This is a nanobody against a putative nucleotidyltransferase from Bacteroidota (the sequence may be a single domain of it).

Target sequence, numbered from its first residue: MEIINIHTKTLERLCQKYSVKRMYVFGSVTTPLFTQESDLDFLIDFDDKLDFATYANNFFLLQEELSNLFHRKIDLITEKSLRNPYLIESINASKKMIYGSE
Starting nanobody, numbered straight along the chain: EVQLVESGGGLVQAGESLRLSCAASGSISSAYGVGWYRQPPGKQREGVAAILSDGLKLYAESVKGRFAISKANAKNTVYLQMNSLRPEDTAVYYCKVYTPLAAYWGQGTQVTVSS

Co-folded model of the target and the binder:
Amino acid sequence: MEIINIHTKTLERLCQKYSVKRMYVFGSVTTPLFTQESDLDFLIDFDDKLDFATYANNFFLLQEELSNLFHRKIDLITEKSLRNPYLIESINASKKMIYGSE
Amino acid sequence: EVQLVESGGGLVQAGESLRLSCAASGSISSAYGVGWYRQPPGKQREGVAAILSDGLKLYAESVKGRFAISKANAKNTVYLQMNSLRPEDTAVYYCKVYTPLAAYWGQGTQVTVSS
């Protein structure tokens, strides 16, 4: 979690810039198993009012900016993409909110 | 650099179906997203469908329920299945791939739907 906490201000700016309503981290970054070689897993939900073009563009640009910020592989997952109940349970068990409410 | 080539366009009658293909010259497995856009006569280019890297599929409201986007990473190919075509679907259809390096566009394929 310290790698996340170092960048809190930048992450807040990115969420505002790309209309992210909520952002979580999950997986290894929330555990003692996290290493310098680990991927970063983010779960996001965009503002409900984004049209197609803005939603897609913001997803692409946010993924690029996170990759540049952390210099490692970023798995960016939208809440709307989650359908597998096992995966949902696993994410919910480890996730920590880093931006937004609810 | 990725080159994109669309195919499968043509002239069809309203109510018929077409399947567009977009072949990429390189791997698209690492793309942030892939999509289809269209430019109707005398109008600006608009989004039709996209697949994001997390698998989420997006559709324009005007095509929801009629069009389906898919991709085959092993073939570096993106597809657009267009069913129940209407004259207002007449446009040049463009493939787009967004990668860490750049966004790439195909040259376009004409779809014409007559009544």
């Amino acid at each position: 979690m310290e790698i996340i906490n170092i960048h809190t201000k930048t992450l807040e700016r990115l969420c505002q810039k790309y209309s992210v309503k909520r952002m979580y981290v999950f997986g290894s970054v929330t555990t003692p198993l996290f290493t310098q070689e680990s991927d970063l897993d983010f779960l996001i939900d965009f503002d409900d009012k984004l049209d197609f073009a803005t939603y897609a563009n913001n997803f692409f640009l946010l993924q690029e900016e996170l990759s540049n910020l952390f210099h490692r592989k970023i798995d960016l997952i939208t809440e709307k993409s989650l359908r597998n109940p096992y995966l949902i349970e696993s994410i919910n068990a480890s996730k920590k909110m880093i931006y937004g409410s609810e | 650099e990725v080159q994109l080539v669309e195919s499968g366009g043509g002239l069809v009658q309203a109510g018929e179906s077409l399947r567009l293909s977009c072949a990429a010259s390189g791997s698209i497995s690492s793309a942030y997203g892939v999509g289809w856009y269209r430019q109707p006569p005398g109008k600006q280019r608009e989004g039709v469908a996209a697949i994001l890297s997390d698998g989420l599929k997006l559709y324009a409201e005007s095509v929801k329920g009629r069009f389906a986007i898919s991709k085959a990473n092993a073939k570096n190919t993106v597809y657009l299945q267009m069913n129940s075509l209407r004259p207002e679907d007449t446009a040049v259809y463009y493939c787009k791939v967004y990668t860490p390096l750049a966004a790439y566009w195909g040259q376009g394929t004409q779809v014409t739907v007559s009544s």

Everything below, structures and binding outcomes alike, was computed from modelled complexes; nothing was measured.

### Round 1: A50V/L52Y

Both replacements sat in CDR2, the second of the nanobody's three binding loops. Binder A50 rested against the target's F52, and binder L52 reached the target's Y55, F59 and F60, all on helices. In simulations of the complex, the A50V/L52Y variant was predicted to bind far less favorably than the incumbent, here the starting design. Neither new side chain could be placed reliably. Added bulk at two neighboring positions may have been too much for this greasy patch, but the pair can't be split into separate effects.

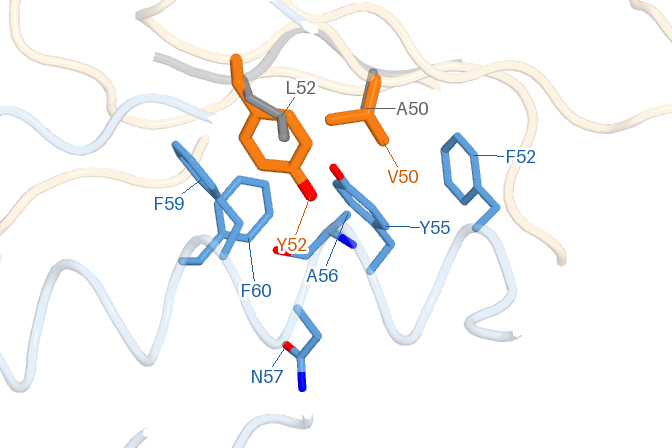
Close-up of A50V/L52Y laid onto the earlier design's pose, with the old side chains in gray, the new ones in orange and target residues, including F52, Y55, F59 and F60, in blue. The close-ups each come from a single predicted structure, whose polar contacts are dashed; a bond that most other predictions lack is treated as absent in the text.

### Round 2: Y98W

Binder Y98, in CDR3, lay against the target's F60. Variant Y98W was computationally annotated as affinity-lowering relative to the incumbent, so Y98 stayed. The tryptophan still met F60, so the listed contacts don't explain the drop. Its larger ring system may simply have fitted less well.

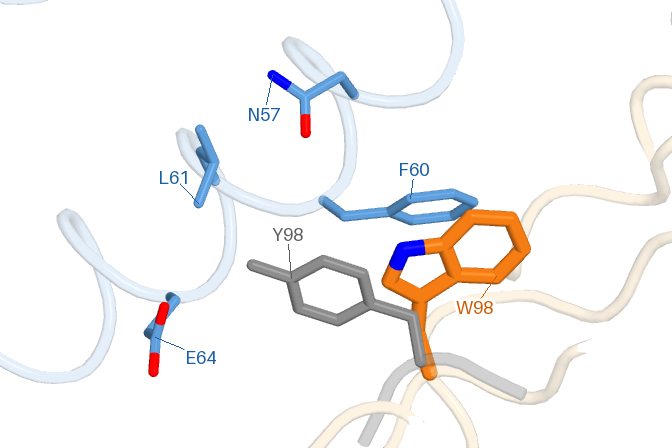
Close-up of Y98W beside the target's F60, L61 and E64.

### Round 3: L56I

Binder L56, in CDR2, touched the target's Y55, T78, K80 and S81, bridging a helix and the strand end next to it. Following L56I, predicted binding to the target was strongly reduced, and L56 was kept. No dependable placement emerged for the isoleucine. The two residues are equally greasy and equal in size, so the different branching of the side chain is the likelier culprit.

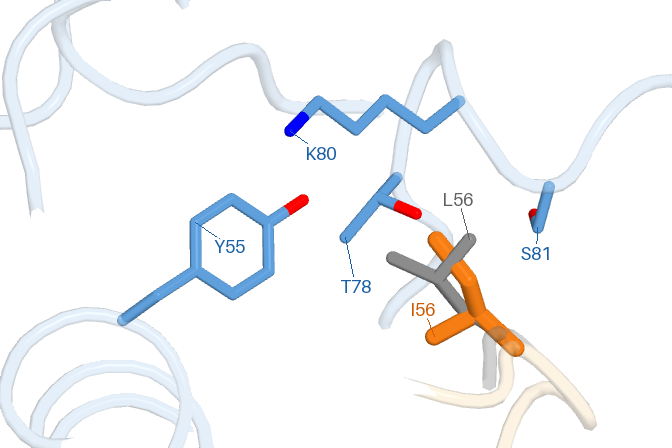
Close-up of L56I near the target's Y55, T78, K80 and S81.

### Round 4: L101G

Binder L101, in CDR3, had no lasting contact with the target. By prediction, L101G appeared to improve binding, and G101 was carried forward. The backbone at G101 now hydrogen-bonded to the target's E64, and binder Y32 gained a hydrogen bond to the same residue. Losing an idle, greasy side chain probably let the loop come closer to this charged spot.

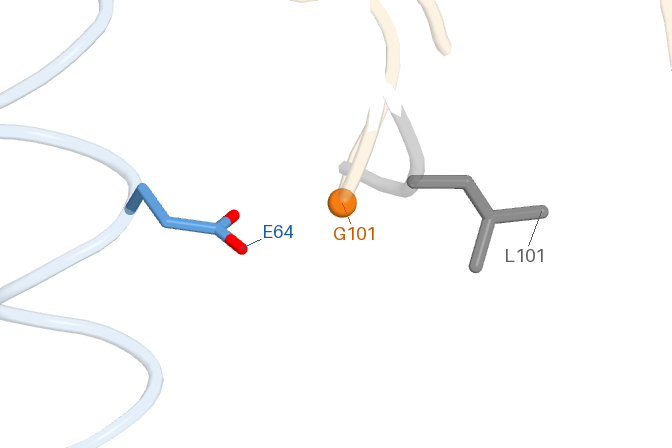
Close-up of L101G beside the target's E64.

### Round 5: L52I

This round returned to binder L52, still in contact with the target's Y55, F59 and F60, this time with a single replacement. Carrying L52I, the binder was, in relation to the incumbent, predicted to be severely impaired in binding, so L52 remained. The isoleucine had no trustworthy position in the model. As at position 56, greasiness was unchanged, which points to side-chain shape as the probable problem.

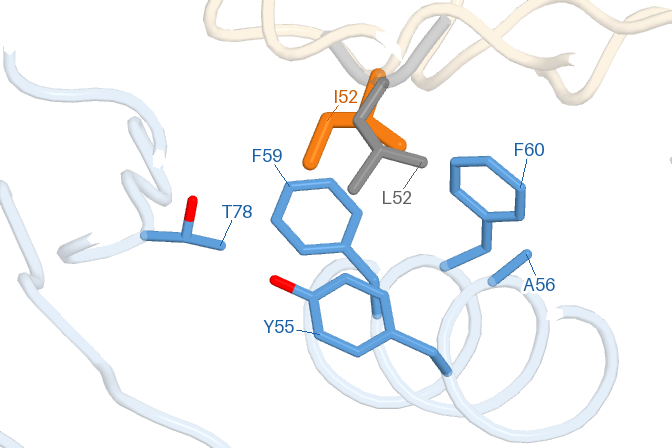
Close-up of L52I among the target's Y55, A56, F59 and F60.

### Round 6: S53N/G101N

Binder S53, in CDR2, hydrogen-bonded to the target's Q63, while the backbone of G101 did the same with E64. S53N/G101N on the binder: predicted binding far down vs. the incumbent, and neither replacement was kept. N53 swapped its Q63 hydrogen bond for contact with the target's F59, and N101 lost its hold on E64. Two polar links gone is a plausible reason, though the round can't say which mattered more.

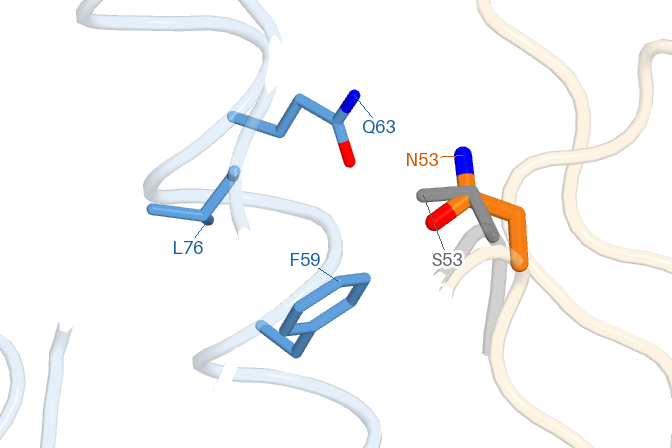
Close-up of S53N near the target's F59, Q63 and L76.

### Round 7: G33R

Binder G33, in CDR1, only grazed the target's F60. In simulations of the complex, the G33R variant was predicted to bind far less favorably than the incumbent, and the glycine stayed. The arginine could not be placed with any certainty. A long, charged side chain is probably a poor match for a tight spot beside an aromatic ring.

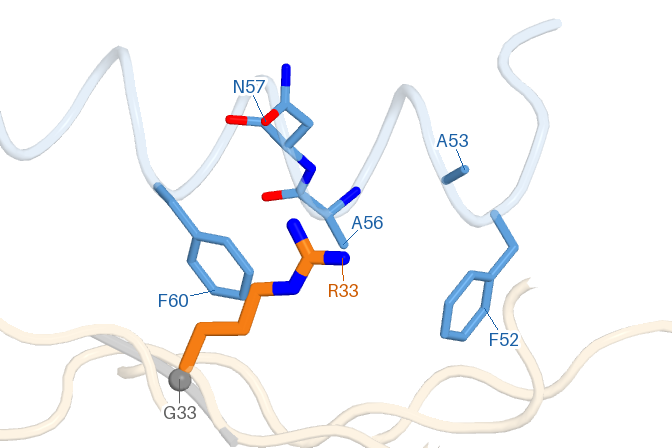
Close-up of G33R laid onto the earlier design's pose, with the target's F52, A56 and F60 among the residues drawn.

### Round 8: L52F

Binder position 52 came up again, with leucine still touching the target's Y55, F59 and F60. Variant L52F was annotated, again by computation, as affinity-enhancing, and F52 joined the incumbent. The phenylalanine met Y55, A56 and F59, while neighboring L58 gave up its own contact with A56. A larger, flat, nonpolar ring likely suits a surface this rich in aromatics.

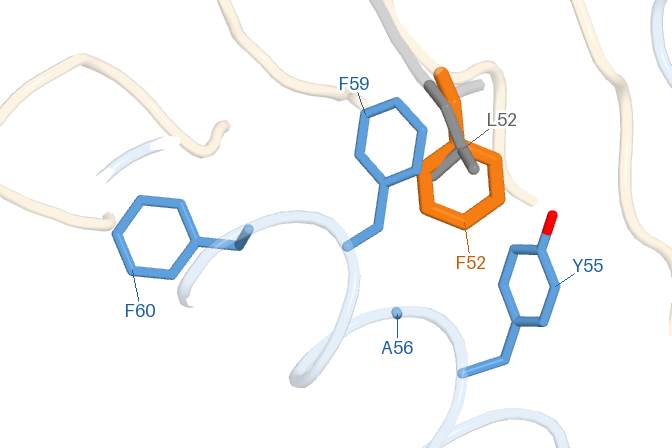
Close-up of L52F against the target's Y55, A56, F59 and F60.

### Round 9: T99M

Binder T99, in CDR3, made only glancing contact with the target's F60 and E64. Following T99M, predicted binding to the target was enhanced, and M99 was carried forward. The methionine made no more contact than the threonine had, merely brushing F60. Nothing at the interface accounts for the gain, so it is best treated as unexplained.

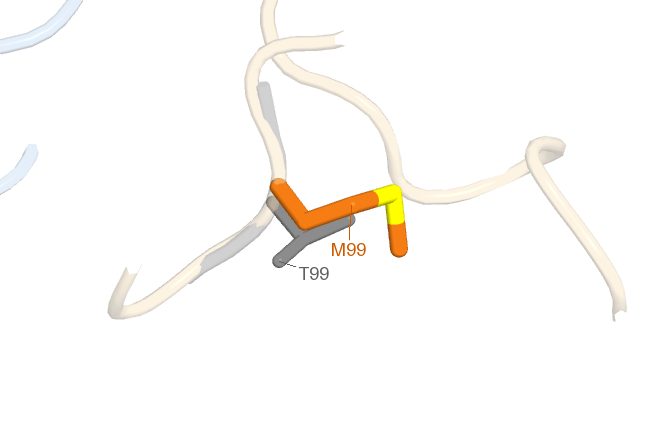
Close-up of T99M, with no target residue close enough to be drawn.

### Round 10: D54N

Binder D54, in CDR2, was the most connected polar residue. Its side chain hydrogen-bonded to T78 and S81 on the target and to the backbone of T78, and it also touched F59 and I77. D54N appeared, in the predictions, to impair binding to the target severely, so the aspartate was retained. The asparagine had no settled position. It is nearly the same size and can still hydrogen-bond, which suggests that the negative charge matters here.

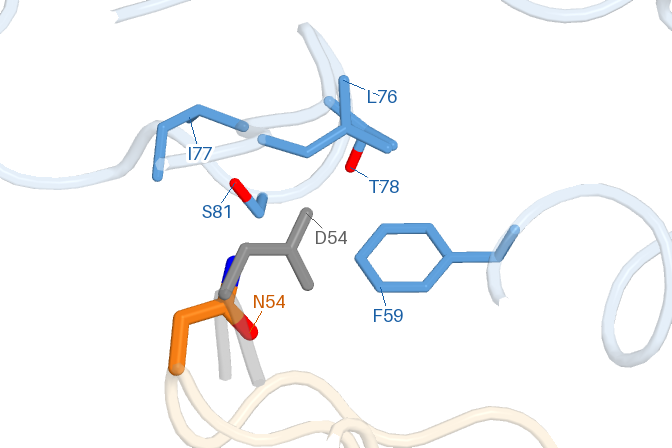
Close-up of D54N laid onto the earlier design's pose, near the target's F59, I77, T78 and S81.

### Round 11: L56Q

Binder L56 now rested on the target's Y55, K80 and S81. Carrying L56Q, the binder was, in relation to the incumbent, expected to be greatly impaired in binding, and L56 stayed. Yet the glutamine hydrogen-bonded to Y55, T78 and K80, and S53 gained a hydrogen bond to Q63. Against that, D54 lost its contact with S81 and Y98 its contact with A56. More hydrogen bonds did not mean a better prediction; burying a polar group where a greasy one had been may have cost more than they returned.

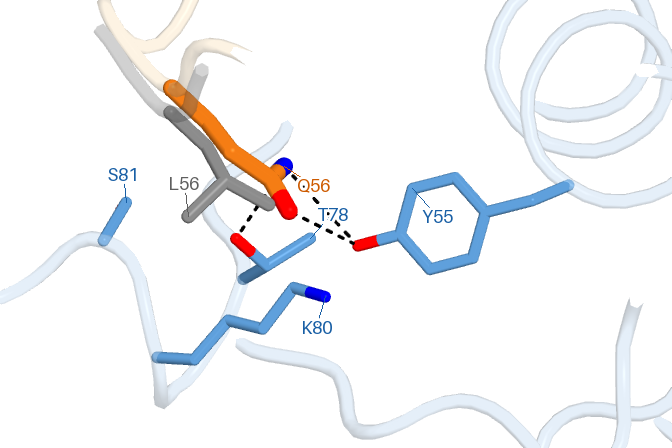
Close-up of L56Q with the target's Y55, T78, K80 and S81.

### Round 12: D54R

Binder D54 still held its hydrogen bonds to the target's T78 and S81. D54R on the binder: modelled binding far down vs. the incumbent, with D54 kept once more. The arginine found no convincing position. This replacement reverses the charge and adds a lot of length, and either change could plausibly break up that compact polar network.

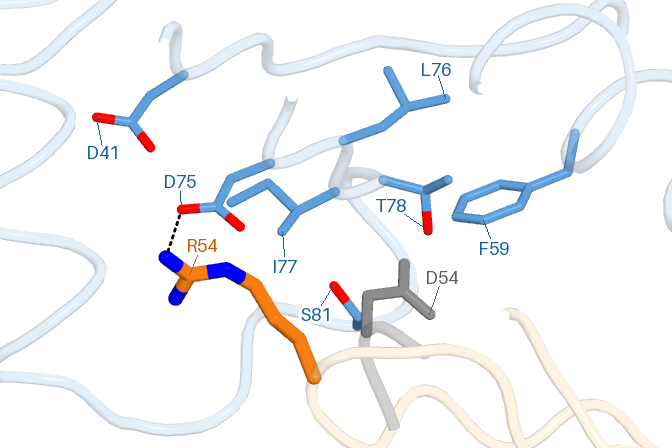
Close-up of D54R laid onto the earlier design's pose, with the target's D41, F59, T78 and S81 among the residues drawn.

### Round 13: L56T

Binder L56 was still in contact with the target's Y55, K80 and S81. In simulations of the complex, the L56T variant was predicted to bind less favorably than the incumbent, so the leucine stayed. The threonine hydrogen-bonded to T78 and kept touching K80, but lost Y55 and S81. A smaller, more polar side chain probably covers too little of this patch.

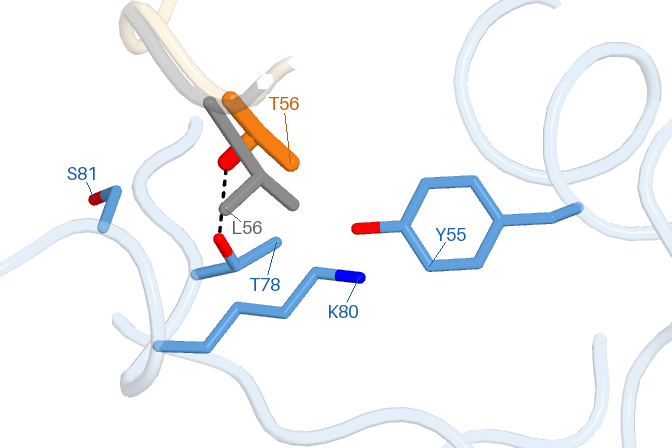
Close-up of L56T with the target's Y55, T78, K80 and S81.

### Round 14: A50F/L56I

Here two CDR2 positions changed together: binder A50, against the target's F52, and L56, against Y55, K80 and S81. Variant A50F/L56I was computationally annotated as strongly affinity-lowering, and neither replacement was kept. F50 did reach both F52 and A56, but I56 lost Y55, Y37 lost F52 and Y98 lost A56. The large ring at 50 may have crowded its neighbors, though L56I had already done badly alone, so A50F can't be judged from this pair.

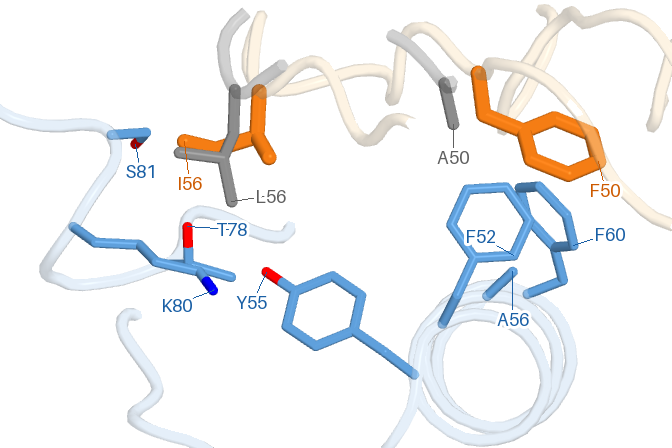
Close-up of A50F/L56I, with the target's F52, Y55, A56 and K80 among the residues drawn.

### Round 15: Y32E

Binder Y32, in CDR1, touched the target's F60, Q63 and E64 and hydrogen-bonded to E64. Following Y32E, predicted binding to the target was sharply reduced, and the tyrosine stayed. E32 still met F60 and Q63, and S53 gained a hydrogen bond to Q63, but contact with E64 vanished, as did the G101 backbone's hydrogen bond to it. Two negative charges facing each other would be expected to repel.

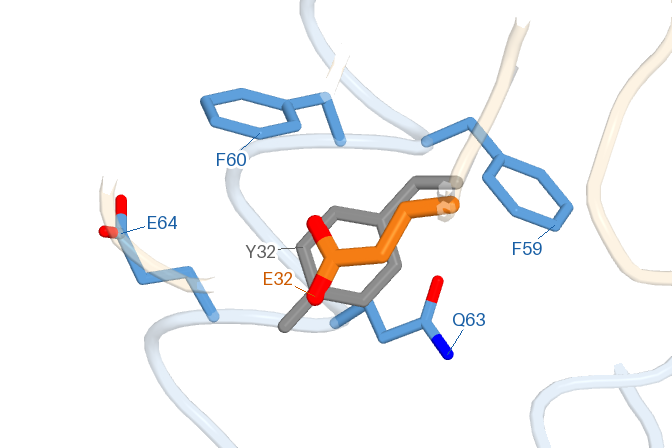
Close-up of Y32E near the target's F59, F60, Q63 and E64.

### Round 16: S30D/Y98K

Binder S30, in CDR1, had no stable contact with the target, while Y98 touched A56 and F60. S30D/Y98K appeared to improve predicted binding to the target, and both replacements were carried forward. K98 stayed on F60 and formed a salt bridge with E64, F52 picked up F60, and D30 still touched nothing. The pairing of opposite charges at E64 is the likeliest reason, but S30D was never tested separately, so its share is unknown.

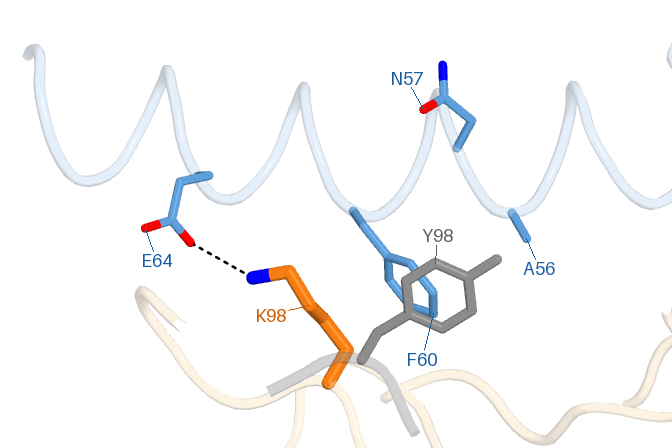
Close-up of Y98K near the target's A56, N57, F60 and E64.

### Round 17: G101R

The backbone of binder G101 was hydrogen-bonded to the target's E64. Carrying G101R, the binder was, in relation to the incumbent, essentially unchanged in predicted binding, and G101 was kept. R101 made the same backbone hydrogen bond. Its side chain added no listed contact, which fits the flat result.

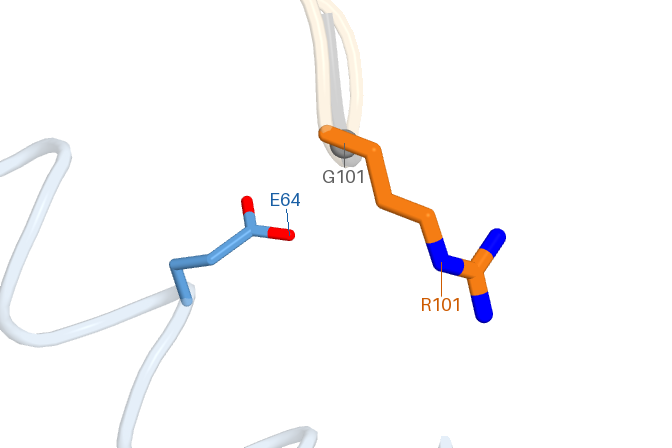
Close-up of G101R beside the target's E64.

### Round 18: F52L

This replacement put leucine back at binder position 52, where the phenylalanine touched the target's Y55, A56, F59 and F60. F52L on the binder: predicted binding down vs. the incumbent, so F52 stayed. L52 kept Y55, F59 and F60 but lost A56, although L58 regained A56 and D54 gained contact with T78. The smaller, non-aromatic side chain probably fills this patch less well.

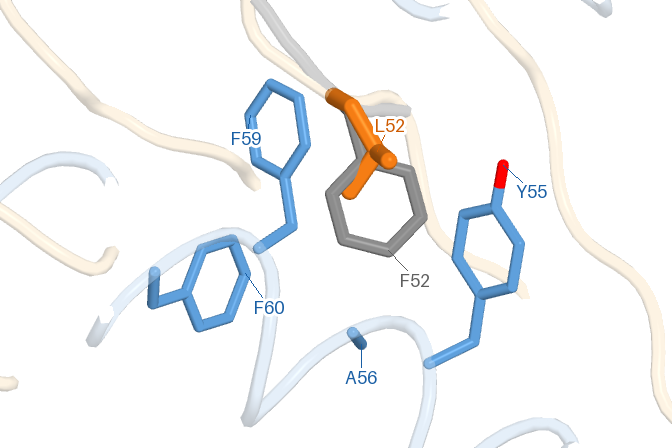
Close-up of F52L with the target's Y55, A56, F59 and F60.

### Where it ended up, and what this target wants

The best design was the incumbent from round 16, carrying S30D, L52F, Y98K, T99M and L101G. It was predicted to bind far better than the starting nanobody.

Final nanobody: EVQLVESGGGLVQAGESLRLSCAASGSISDAYGVGWYRQPPGKQREGVAAIFSDGLKLYAESVKGRFAISKANAKNTVYLQMNSLRPEDTAVYYCKVKMPGAAYWGQGTQVTVSS

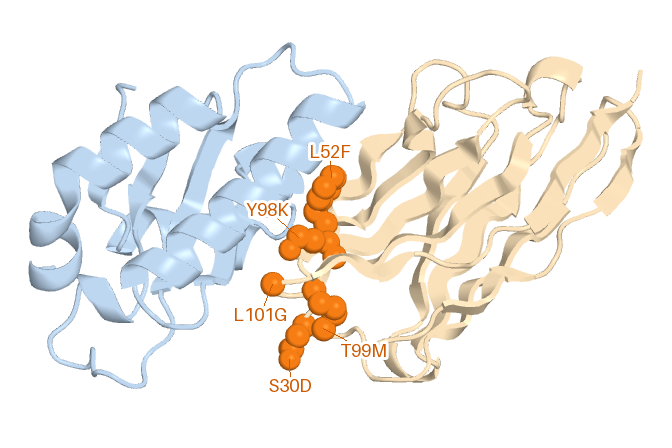
The whole final complex, with the target in pale blue, the binder in pale orange and the side chains that differ from the start as orange spheres.

The predictions favor a greasy CDR2 surface against the target's helices, with an acidic anchor beside it. At binder position 52, phenylalanine beat leucine in both directions and isoleucine did badly; tyrosine failed, but only alongside A50V. Position 56 favors leucine: isoleucine, glutamine and threonine all lost, even when they made new hydrogen bonds. Position 54 favors aspartate for the target's T78 and S81, and neither a neutral nor a positive stand-in worked.

Around the target's E64, the predictions favor tyrosine at 32, lysine at 98 and a backbone hydrogen bond from 101. Avoid a negative charge at 32. The case for lysine is tied to S30D, and tryptophan at 98 was worse than tyrosine. At 101, glycine and arginine were about equal and glycine beat leucine, while asparagine was tried only with S53N.

Keep 33 small, since arginine there was heavily penalized. Alanine at 50 and serine at 53 are sensible defaults, but their alternatives were tested only in losing pairs. Methionine at 99 helped for no visible reason, so it is a weaker rule to carry to another design.